The surface that this nanobody covers on a bacterial DUF4202 domain-containing protein has a largely helical part, rich in lysine, arginine and aromatic side chains, and a neighbouring stretch of loop and strand. The nanobody's CDR loops lie mainly against the helices, while its framework meets the loop and strand. All structures and binding effects described here come from computation, and none has been measured.

Target: MTSSRLTAVLCAIDKINSEDPNQTLVNGHPQANELLYGQYMTSCLEQYFPQSNELLQIAVRAQHIKRWDLKRTEFDEGKAGYYQWRISQGKFHAELTKSLMLENDYSEHEAELTACILRKEQLKTNANTQTLEDVACLVFLQYYFDAFAAKYTEADNEAKIIRIVKKTWGKMSARGHEIALSLTLPNHLATLVGKALAD

Starting nanobody: QVQLQESGGGLVQAGGSLRLSCAASGSILNGLAVGWYRQAPGKQRELLASIDVRGKAEYADSVKDRFTISRDNAKNTVYLQINSLKPEDTAVYYCNSLDLEEDLDFDTYWGQGTQVTVSS

Co-folded model of the target and the binder:
Amino acid sequence: MTSSRLTAVLCAIDKINSEDPNQTLVNGHPQANELLYGQYMTSCLEQYFPQSNELLQIAVRAQHIKRWDLKRTEFDEGKAGYYQWRISQGKFHAELTKSLMLENDYSEHEAELTACILRKEQLKTNANTQTLEDVACLVFLQYYFDAFAAKYTEADNEAKIIRIVKKTWGKMSARGHEIALSLTLPNHLATLVGKALAD
Amino acid sequence: QVQLQESGGGLVQAGGSLRLSCAASGSILNGLAVGWYRQAPGKQRELLASIDVRGKAEYADSVKDRFTISRDNAKNTVYLQINSLKPEDTAVYYCNSLDLEEDLDFDTYWGQGTQVTVSS
Repeated sequence: MTSSRLTAVLCAIDKINSEDPNQTLVNGHPQANELLYGQYMTSCLEQYFPQSNELLQIAVRAQHIKRWDLKRTEFDEGKAGYYQWRISQGKFHAELTKSLMLENDYSEHEAELTACILRKEQLKTNANTQTLEDVACLVFLQYYFDAFAAKYTEADNEAKIIRIVKKTWGKMSARGHEIALSLTLPNHLATLVGKALAD
Repeated sequence: QVQLQESGGGLVQAGGSLRLSCAASGSILNGLAVGWYRQAPGKQRELLASIDVRGKAEYADSVKDRFTISRDNAKNTVYLQINSLKPEDTAVYYCNSLDLEEDLDFDTYWGQGTQVTVSS
């Protein structure tokens, strides 16, 4: 049973993300990308981590809140600019989510705990932060891996795909690995995952 | 640094056809997924068709019988063939490209748009 304050925050997140100008076609219907991402994150959490508390439910829905608004092009090219952009995104997502929570009857402490999860703080000691990472990795494998892999369809690019799968695998907990192995993937993707794990 | 330029719009009578082009400079579209969108006055921009790097096309239900997206990697160009045009297809048409990076980070690039006006 979802509480009224939880529903209000999730609806506020969705209202914001419905404005994403970038879209994907789902069954012939355009969907705002970050709205769709939040829905996939929540569905994954509900299916595989059904006892998750309200703060984690908010965090997974808000992971990419308004992500398109802080553009990569506002930051310097190269790795240093990329890391600055990533840090700024995490801070932006966390602060916007805190604001929505404070407007909807969550305490400052609850909002800050959620912000810590969104910034991926204390990954080694905070089970909620690890679960967020597991969910993000599972959503990537299930919904985004095919589009990513398509960039690297030539044989000499396969090693790059395998490296990314290994990186994704290394971020997940043992529970995340069990779930990932249970996913039904298209055959060509399952083959790439198998190669990455055998190595 | 990717710059996209749409072309091929114009005034056409209902039932007519146009071929829109999305050409890139500063980078190669070959490694990028491309989408065609439109925006009618007072409405939100909507995705009509997309094509991935392998040439797999997807279409919105509203246009799938009338529109065809294709890519010509040798010319660094993506096309949208728009047939059986109706006055309600009047809009500015935009192309967009997506460069998916590691860790689900990606850059998006938009063109400036090309006007399509369909008269009855």

Residues are numbered sequentially along each chain, not by an antibody scheme. At the start, the binder's CDR3 sets acidic residues against the target's positive charges, and its CDR2 sits by target Asp146 and Ala150. Each trial mutates the working design, the best binder so far, and is compared with it.

## Trial 1: positions 96 and 103

Asn96Ala/Asp103Gln, both in CDR3, makes predicted binding weaker. Binder Asn96 only grazes target Asn22, whereas Asp103 forms salt bridges with target Arg86, Lys167 and Lys171. The variant has no reliable pose, so its contacts cannot be read. Glutamine can hydrogen-bond but has no charge to offer this basic cluster, a plausible cause that the pair does not isolate.

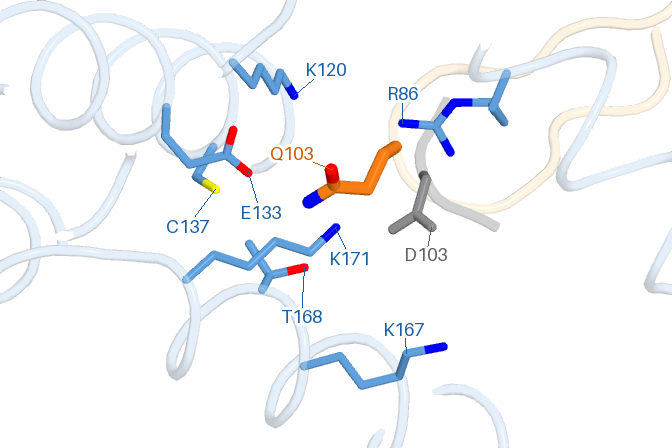
Asp103Gln near target Arg86, Lys167 and Lys171, with the old side chain in gray, the new one in orange and target residues in blue. Only one of the repeated predictions is pictured each time, with dashes for its possible hydrogen bonds; some don't hold up in repeat predictions, and the text doesn't count them.

## Trial 2: positions 58 and 100

Glu58Phe/Leu100Trp is predicted to be severely damaging. In the working design, Glu58 of CDR2 rests on target Leu25, and Leu100 of CDR3 lies against target Ala147 and Phe148 while its backbone hydrogen-bonds to Lys151. No convincing complex emerges with the aromatic replacements. Tryptophan may be too bulky for the leucine's place, though either mutation could be responsible.

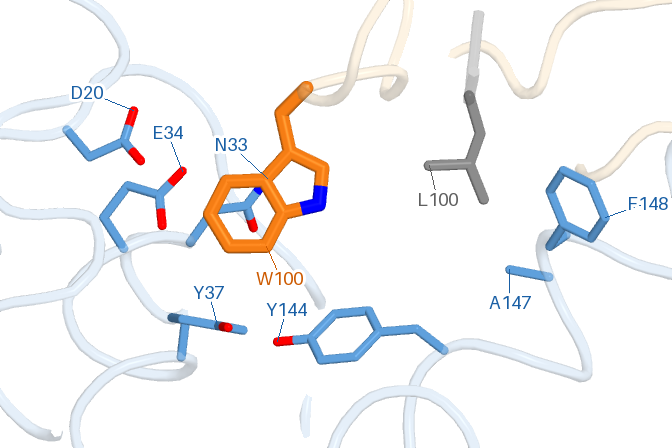
Leu100Trp, overlaid on the earlier pose, near target Tyr144, Ala147 and Phe148.

## Trial 3: position 103

For Asp103Ala, the predicted effect is strongly negative. Alanine removes the carboxylate that pairs with target Arg86, Lys167 and Lys171, and the binder can no longer be placed with confidence. This mutation stands alone, so it shows that the aspartate matters, most likely by compensating the clustered positive charges. The starting sequence remains the working design.

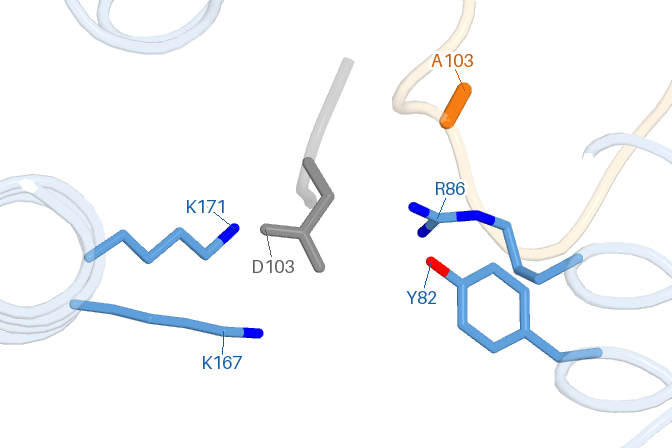
Asp103Ala, overlaid on the earlier pose, among target Tyr82, Arg86, Lys167 and Lys171.

## Trial 4: positions 32 and 53

With Leu32His/Val53Pro, predicted binding is stronger, and both mutations are carried forward. Position 32 in CDR1 makes no lasting contact with the target as either residue. In CDR2, Val53 touches target Ala150, while Pro53 reaches Lys151 as well; elsewhere, binder Gln1 gains contact with target Thr73. Proline may steady the loop while presenting a compact nonpolar ring, but an indirect contribution from His32 cannot be excluded.

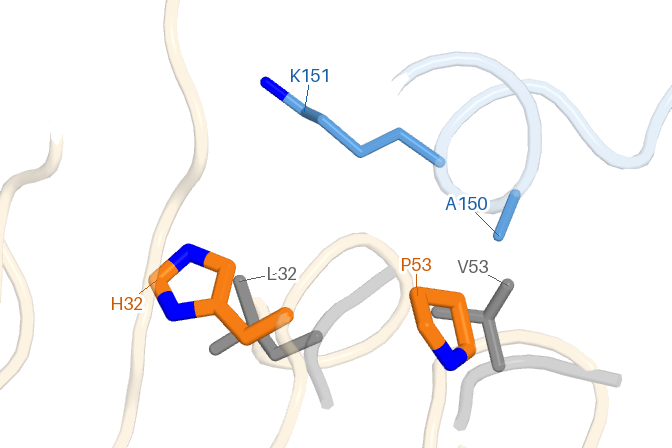
Val53Pro and Leu32His, shown with target Ala150 and Lys151.

## Trial 5: position 31

Gly31Leu, in CDR1, is predicted to be damaging. Leucine brushes target Lys151 just as lightly as glycine does, so the added side chain earns little. Meanwhile binder Asp103 loses its salt bridge to target Lys167. The loop may need glycine's backbone freedom, although the local contacts do not settle this.

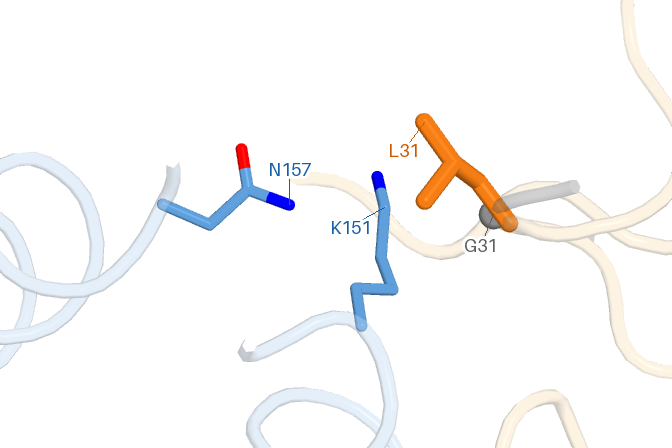
Gly31Leu beside target Lys151 and Asn157.

## Trial 6: positions 58 and 102

Predicted binding is much weaker with Glu58Ala/Glu102Asp. Position 58 now has only marginal contact with target Leu25, with or without the mutation. The visible change is in CDR3, where Glu102 lies on target Ile164 and forms a salt bridge with Lys167, but Asp102 merely skims Tyr82 and Ile164. Aspartate keeps the charge and is a methylene shorter, which suggests that reach matters, though Ala58 may share the blame.

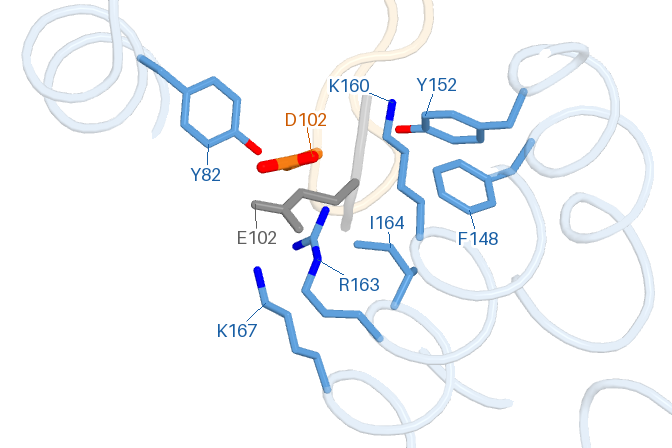
Glu102Asp near target Tyr82, Ile164 and Lys167.

## Trial 7: positions 104 and 107

The predicted effect of Leu104Asn/Asp107Glu, both in CDR3, is positive, and the pair enters the working design. Asn104 keeps the leucine's contacts with target Tyr37, Phe140 and Tyr144. Glu107 still lies against target Arg72 and adds a salt bridge to it, plausibly through its greater length.

Elsewhere, binder Glu102 gains packing against target Lys167, while Asp103 loses its bridge to that lysine, Asp105 its packing on target Tyr82 and Gln1 its contact with target Thr73. The new ion pair is an appealing explanation, but neither mutation is tested alone here.

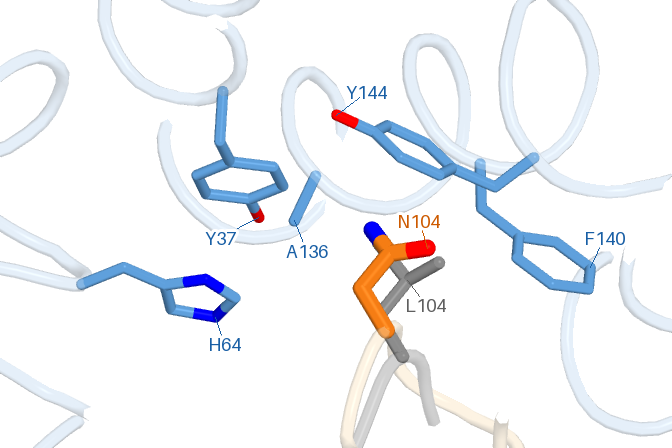
Leu104Asn facing target Tyr37, Phe140 and Tyr144.

## Trial 8: positions 53 and 54

Pro53Leu/Arg54Thr has a large negative predicted effect. Leu53 retains the proline's contacts with target Ala150 and Lys151. Arg54, however, forms a salt bridge with target Asp146 and lies along Ala150 and Thr153, and the short, neutral threonine holds none of these. Losing the arginine is the likelier cause, although losing proline may add to it. Binder Asp103 regains its bridge to target Lys167, evidently without making up the difference.

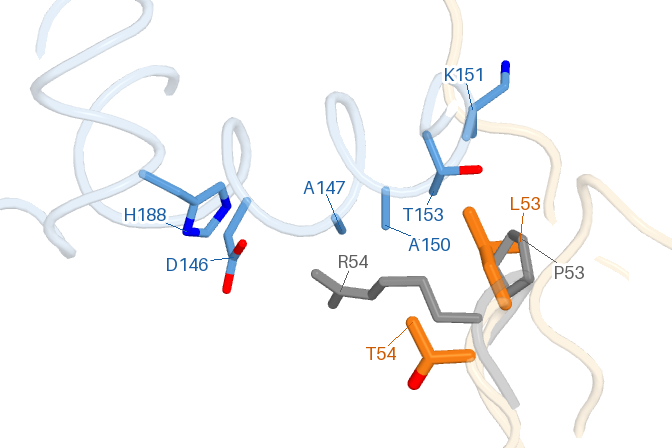
Pro53Leu and Arg54Thr near target Asp146, Ala150, Lys151 and Thr153.

## Trial 9: positions 53 and 58

Pro53Ser/Glu58Leu is predicted to be highly damaging. Serine replaces the ring that sits on target Ala150 and Lys151 with a small, polar, less constrained residue, and leucine removes a charge at the fringe of target Leu25. The resulting pose is too uncertain to show which CDR2 change does the harm.

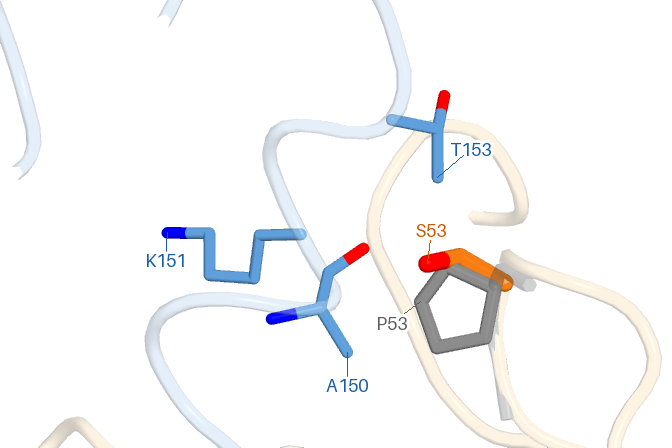
Pro53Ser, overlaid on the earlier pose, by target Ala150, Lys151 and Thr153.

## Trial 10: positions 54 and 107

Arg54Ser/Glu107Asp leaves predicted binding far weaker. Ser54 keeps only a glancing contact with target Ala150, and the arginine's salt bridge to Asp146 is gone. Asp107 still touches target Arg72 but no longer forms an ion pair with it. Binder Glu102 picks up contact with target Phe148. Each mutation removes a charge pairing, so their shares of the loss cannot be separated.

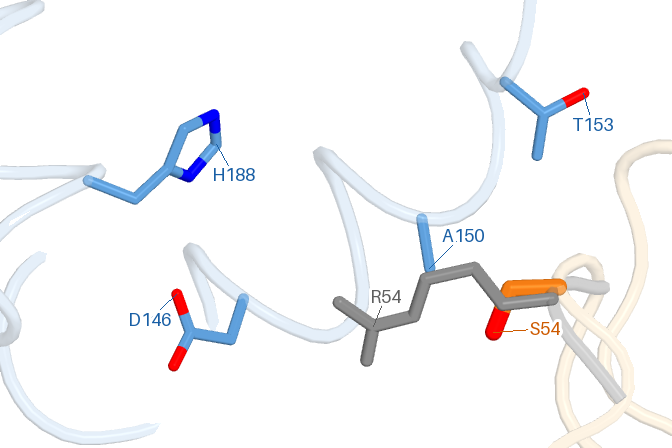
Arg54Ser near target Asp146, Ala150 and Thr153.

## Trial 11: position 53

The predicted effect of Pro53Tyr is sharply negative. Tyrosine touches target Ala150 but loses the proline's contact with Lys151, and its neighbour, binder Arg54, slips off Ala150. In CDR3, Asp103 regains its bridge to target Lys167 as Glu102 stops packing there. A large aromatic ring seems to disturb the seating of CDR2 on this helix.

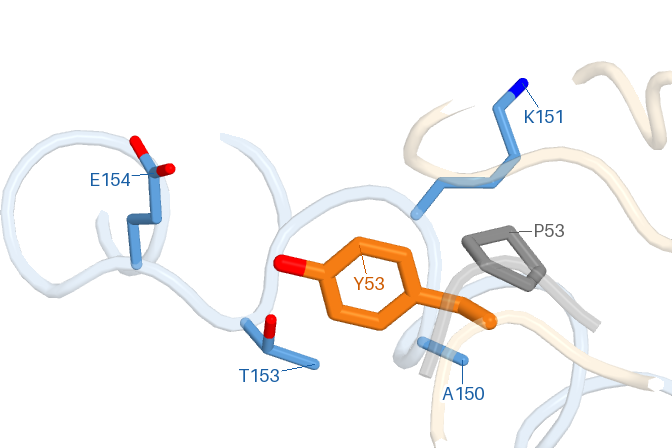
Pro53Tyr beside target Ala150, Lys151 and Thr153.

## Trial 12: position 53

Pro53Arg gives weaker predicted binding. Arginine keeps the contacts with target Ala150 and Lys151 and extends to Thr153, while binder Glu102 loses packing on target Lys167 and Asn104 on target Tyr144. Wider local contact is thus no guarantee of improvement. As with tyrosine, proline's compactness and backbone restraint are lost, and a positive charge beside target Lys151 may also be unwelcome.

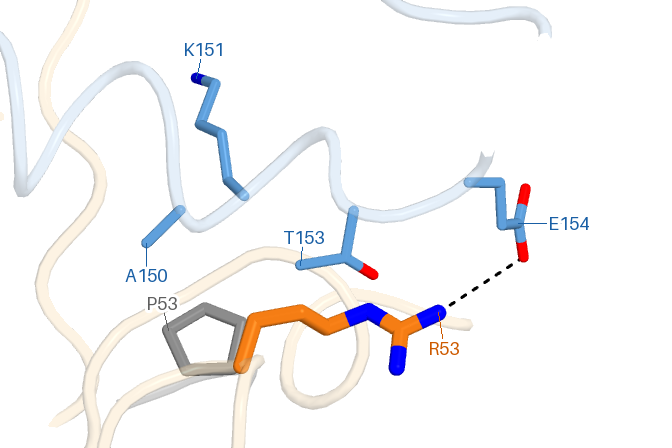
Pro53Arg near target Ala150, Lys151, Thr153 and Glu154.

## Trial 13: position 104

Asn104Gly is predicted to be advantageous and joins the working design. Asparagine lies against target Tyr37, Phe140 and Tyr144, whereas glycine only just reaches Phe140. Binder Asp103 recovers its salt bridge to target Lys167, and Glu102 gives up its packing there. That exchange also occurs in trials with weaker predicted binding, so it cannot explain the gain by itself. Glycine may ease the turn between Asp103 and Asp105, or avoid the cost of burying a polar amide among aromatic rings.

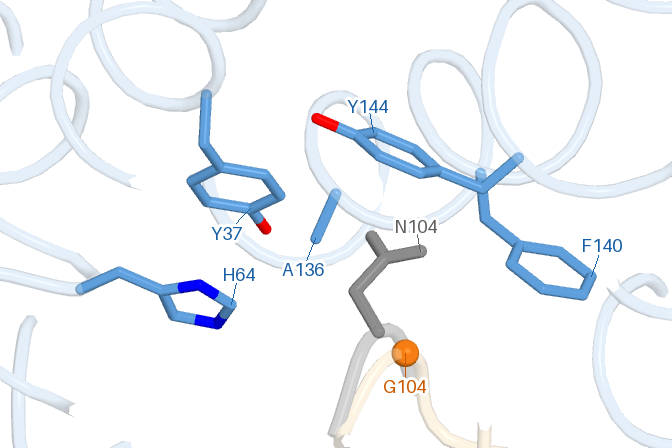
Asn104Gly opposite target Tyr37, Phe140 and Tyr144.

## Trial 14: positions 54 and 59

With Arg54Val/Tyr59Arg, both in CDR2, predicted binding falls steeply. Valine cannot reproduce the arginine's salt bridge with target Asp146, and Tyr59 has only faint contact with target Leu25 and Gly28. The variant yields no dependable pose. The new arginine evidently does not substitute for the old one, and it may do harm of its own.

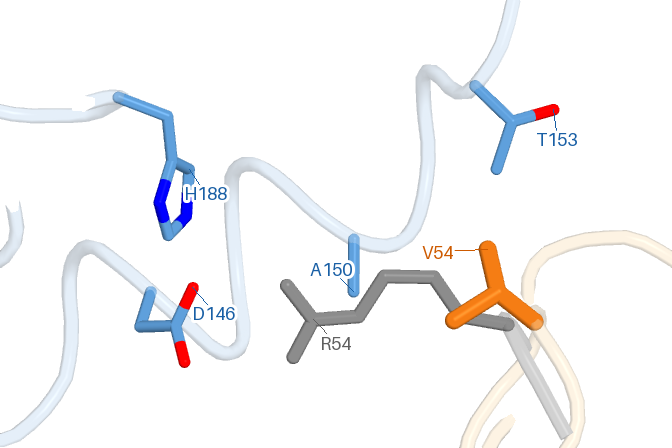
Arg54Val, overlaid on the earlier pose, near target Asp146 and Ala150.

## Trial 15: position 54

Arg54Tyr is predicted to be very damaging. Tyrosine preserves contact with target Ala150 but forms no salt bridge to Asp146, and binder Pro53 loses contact with target Lys151. New packing of binder Glu58 on target Leu25, and of Leu100 on target Tyr144, does not compensate. This single mutation isolates position 54 and suggests that bulk cannot replace its positive charge.

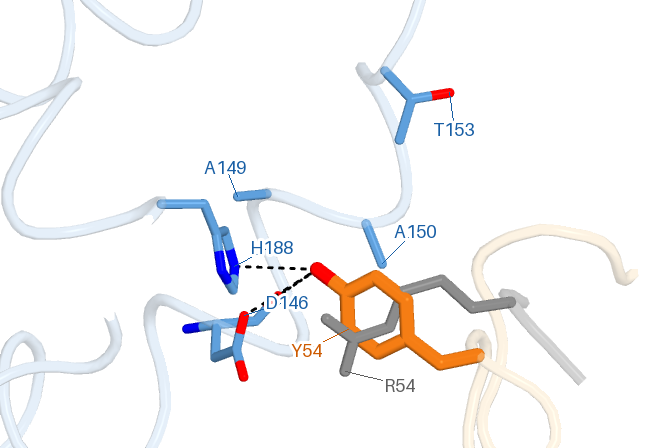
Arg54Tyr near target Asp146, Ala150 and His188.

## What the predictions favor

The best design is that of trial 13, carrying Leu32His/Val53Pro/Leu104Gly/Asp107Glu. Its predicted binding is much stronger than that of the starting nanobody, and its interface is modelled with confidence.

Final nanobody: QVQLQESGGGLVQAGGSLRLSCAASGSILNGHAVGWYRQAPGKQRELLASIDPRGKAEYADSVKDRFTISRDNAKNTVYLQINSLKPEDTAVYYCNSLDLEEDGDFETYWGQGTQVTVSS

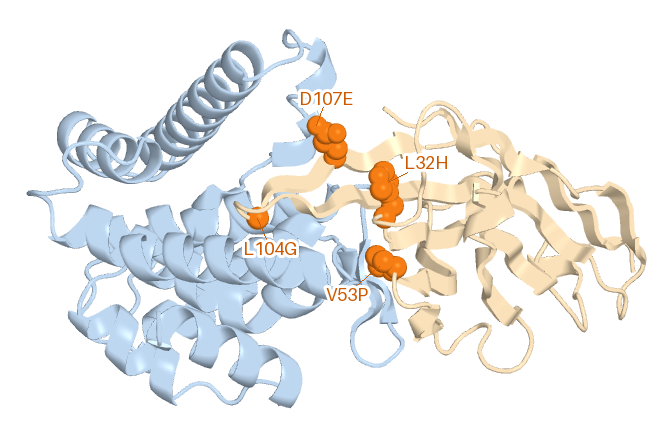
The final complex, with the target in pale blue, the binder in pale orange and side chains that differ from the start as orange spheres.

The predictions favor an acidic CDR3 against the target's basic helices. The clearest requirement is binder Asp103, facing target Arg86, Lys167 and Lys171. Around it, binder Asp99 pairs with target Lys151 and Asp105 with target Arg67 and Arg86, though neither is varied. Glutamate appears preferable to aspartate at 102 and 107, on evidence from paired mutations only. Their ion pairs are changeable: in the final model, Glu102 bridges to target Lys160, and Glu107 simply rests on target Arg72.

CDR2 is best served by Arg54, opposite target Asp146, and by compact Pro53 on target Ala150 and Lys151. Binder Leu100 supplies nonpolar contact with target Ala147 and Phe148, while glycine is favored at 104 despite the aromatic surface nearby. The unmutated framework completes the interface, with binder Tyr37, Arg45 and Leu47 at target Gln23, Asp61 at target Gly28 and Trp110 at target Pro21.

The changes to avoid are removing the charge at binder position 54 or 103, placing tyrosine or arginine at 53, and replacing Gly31 with leucine. Tryptophan at 100 and substitutions at 58 are also suspect, though they are tested only alongside other mutations.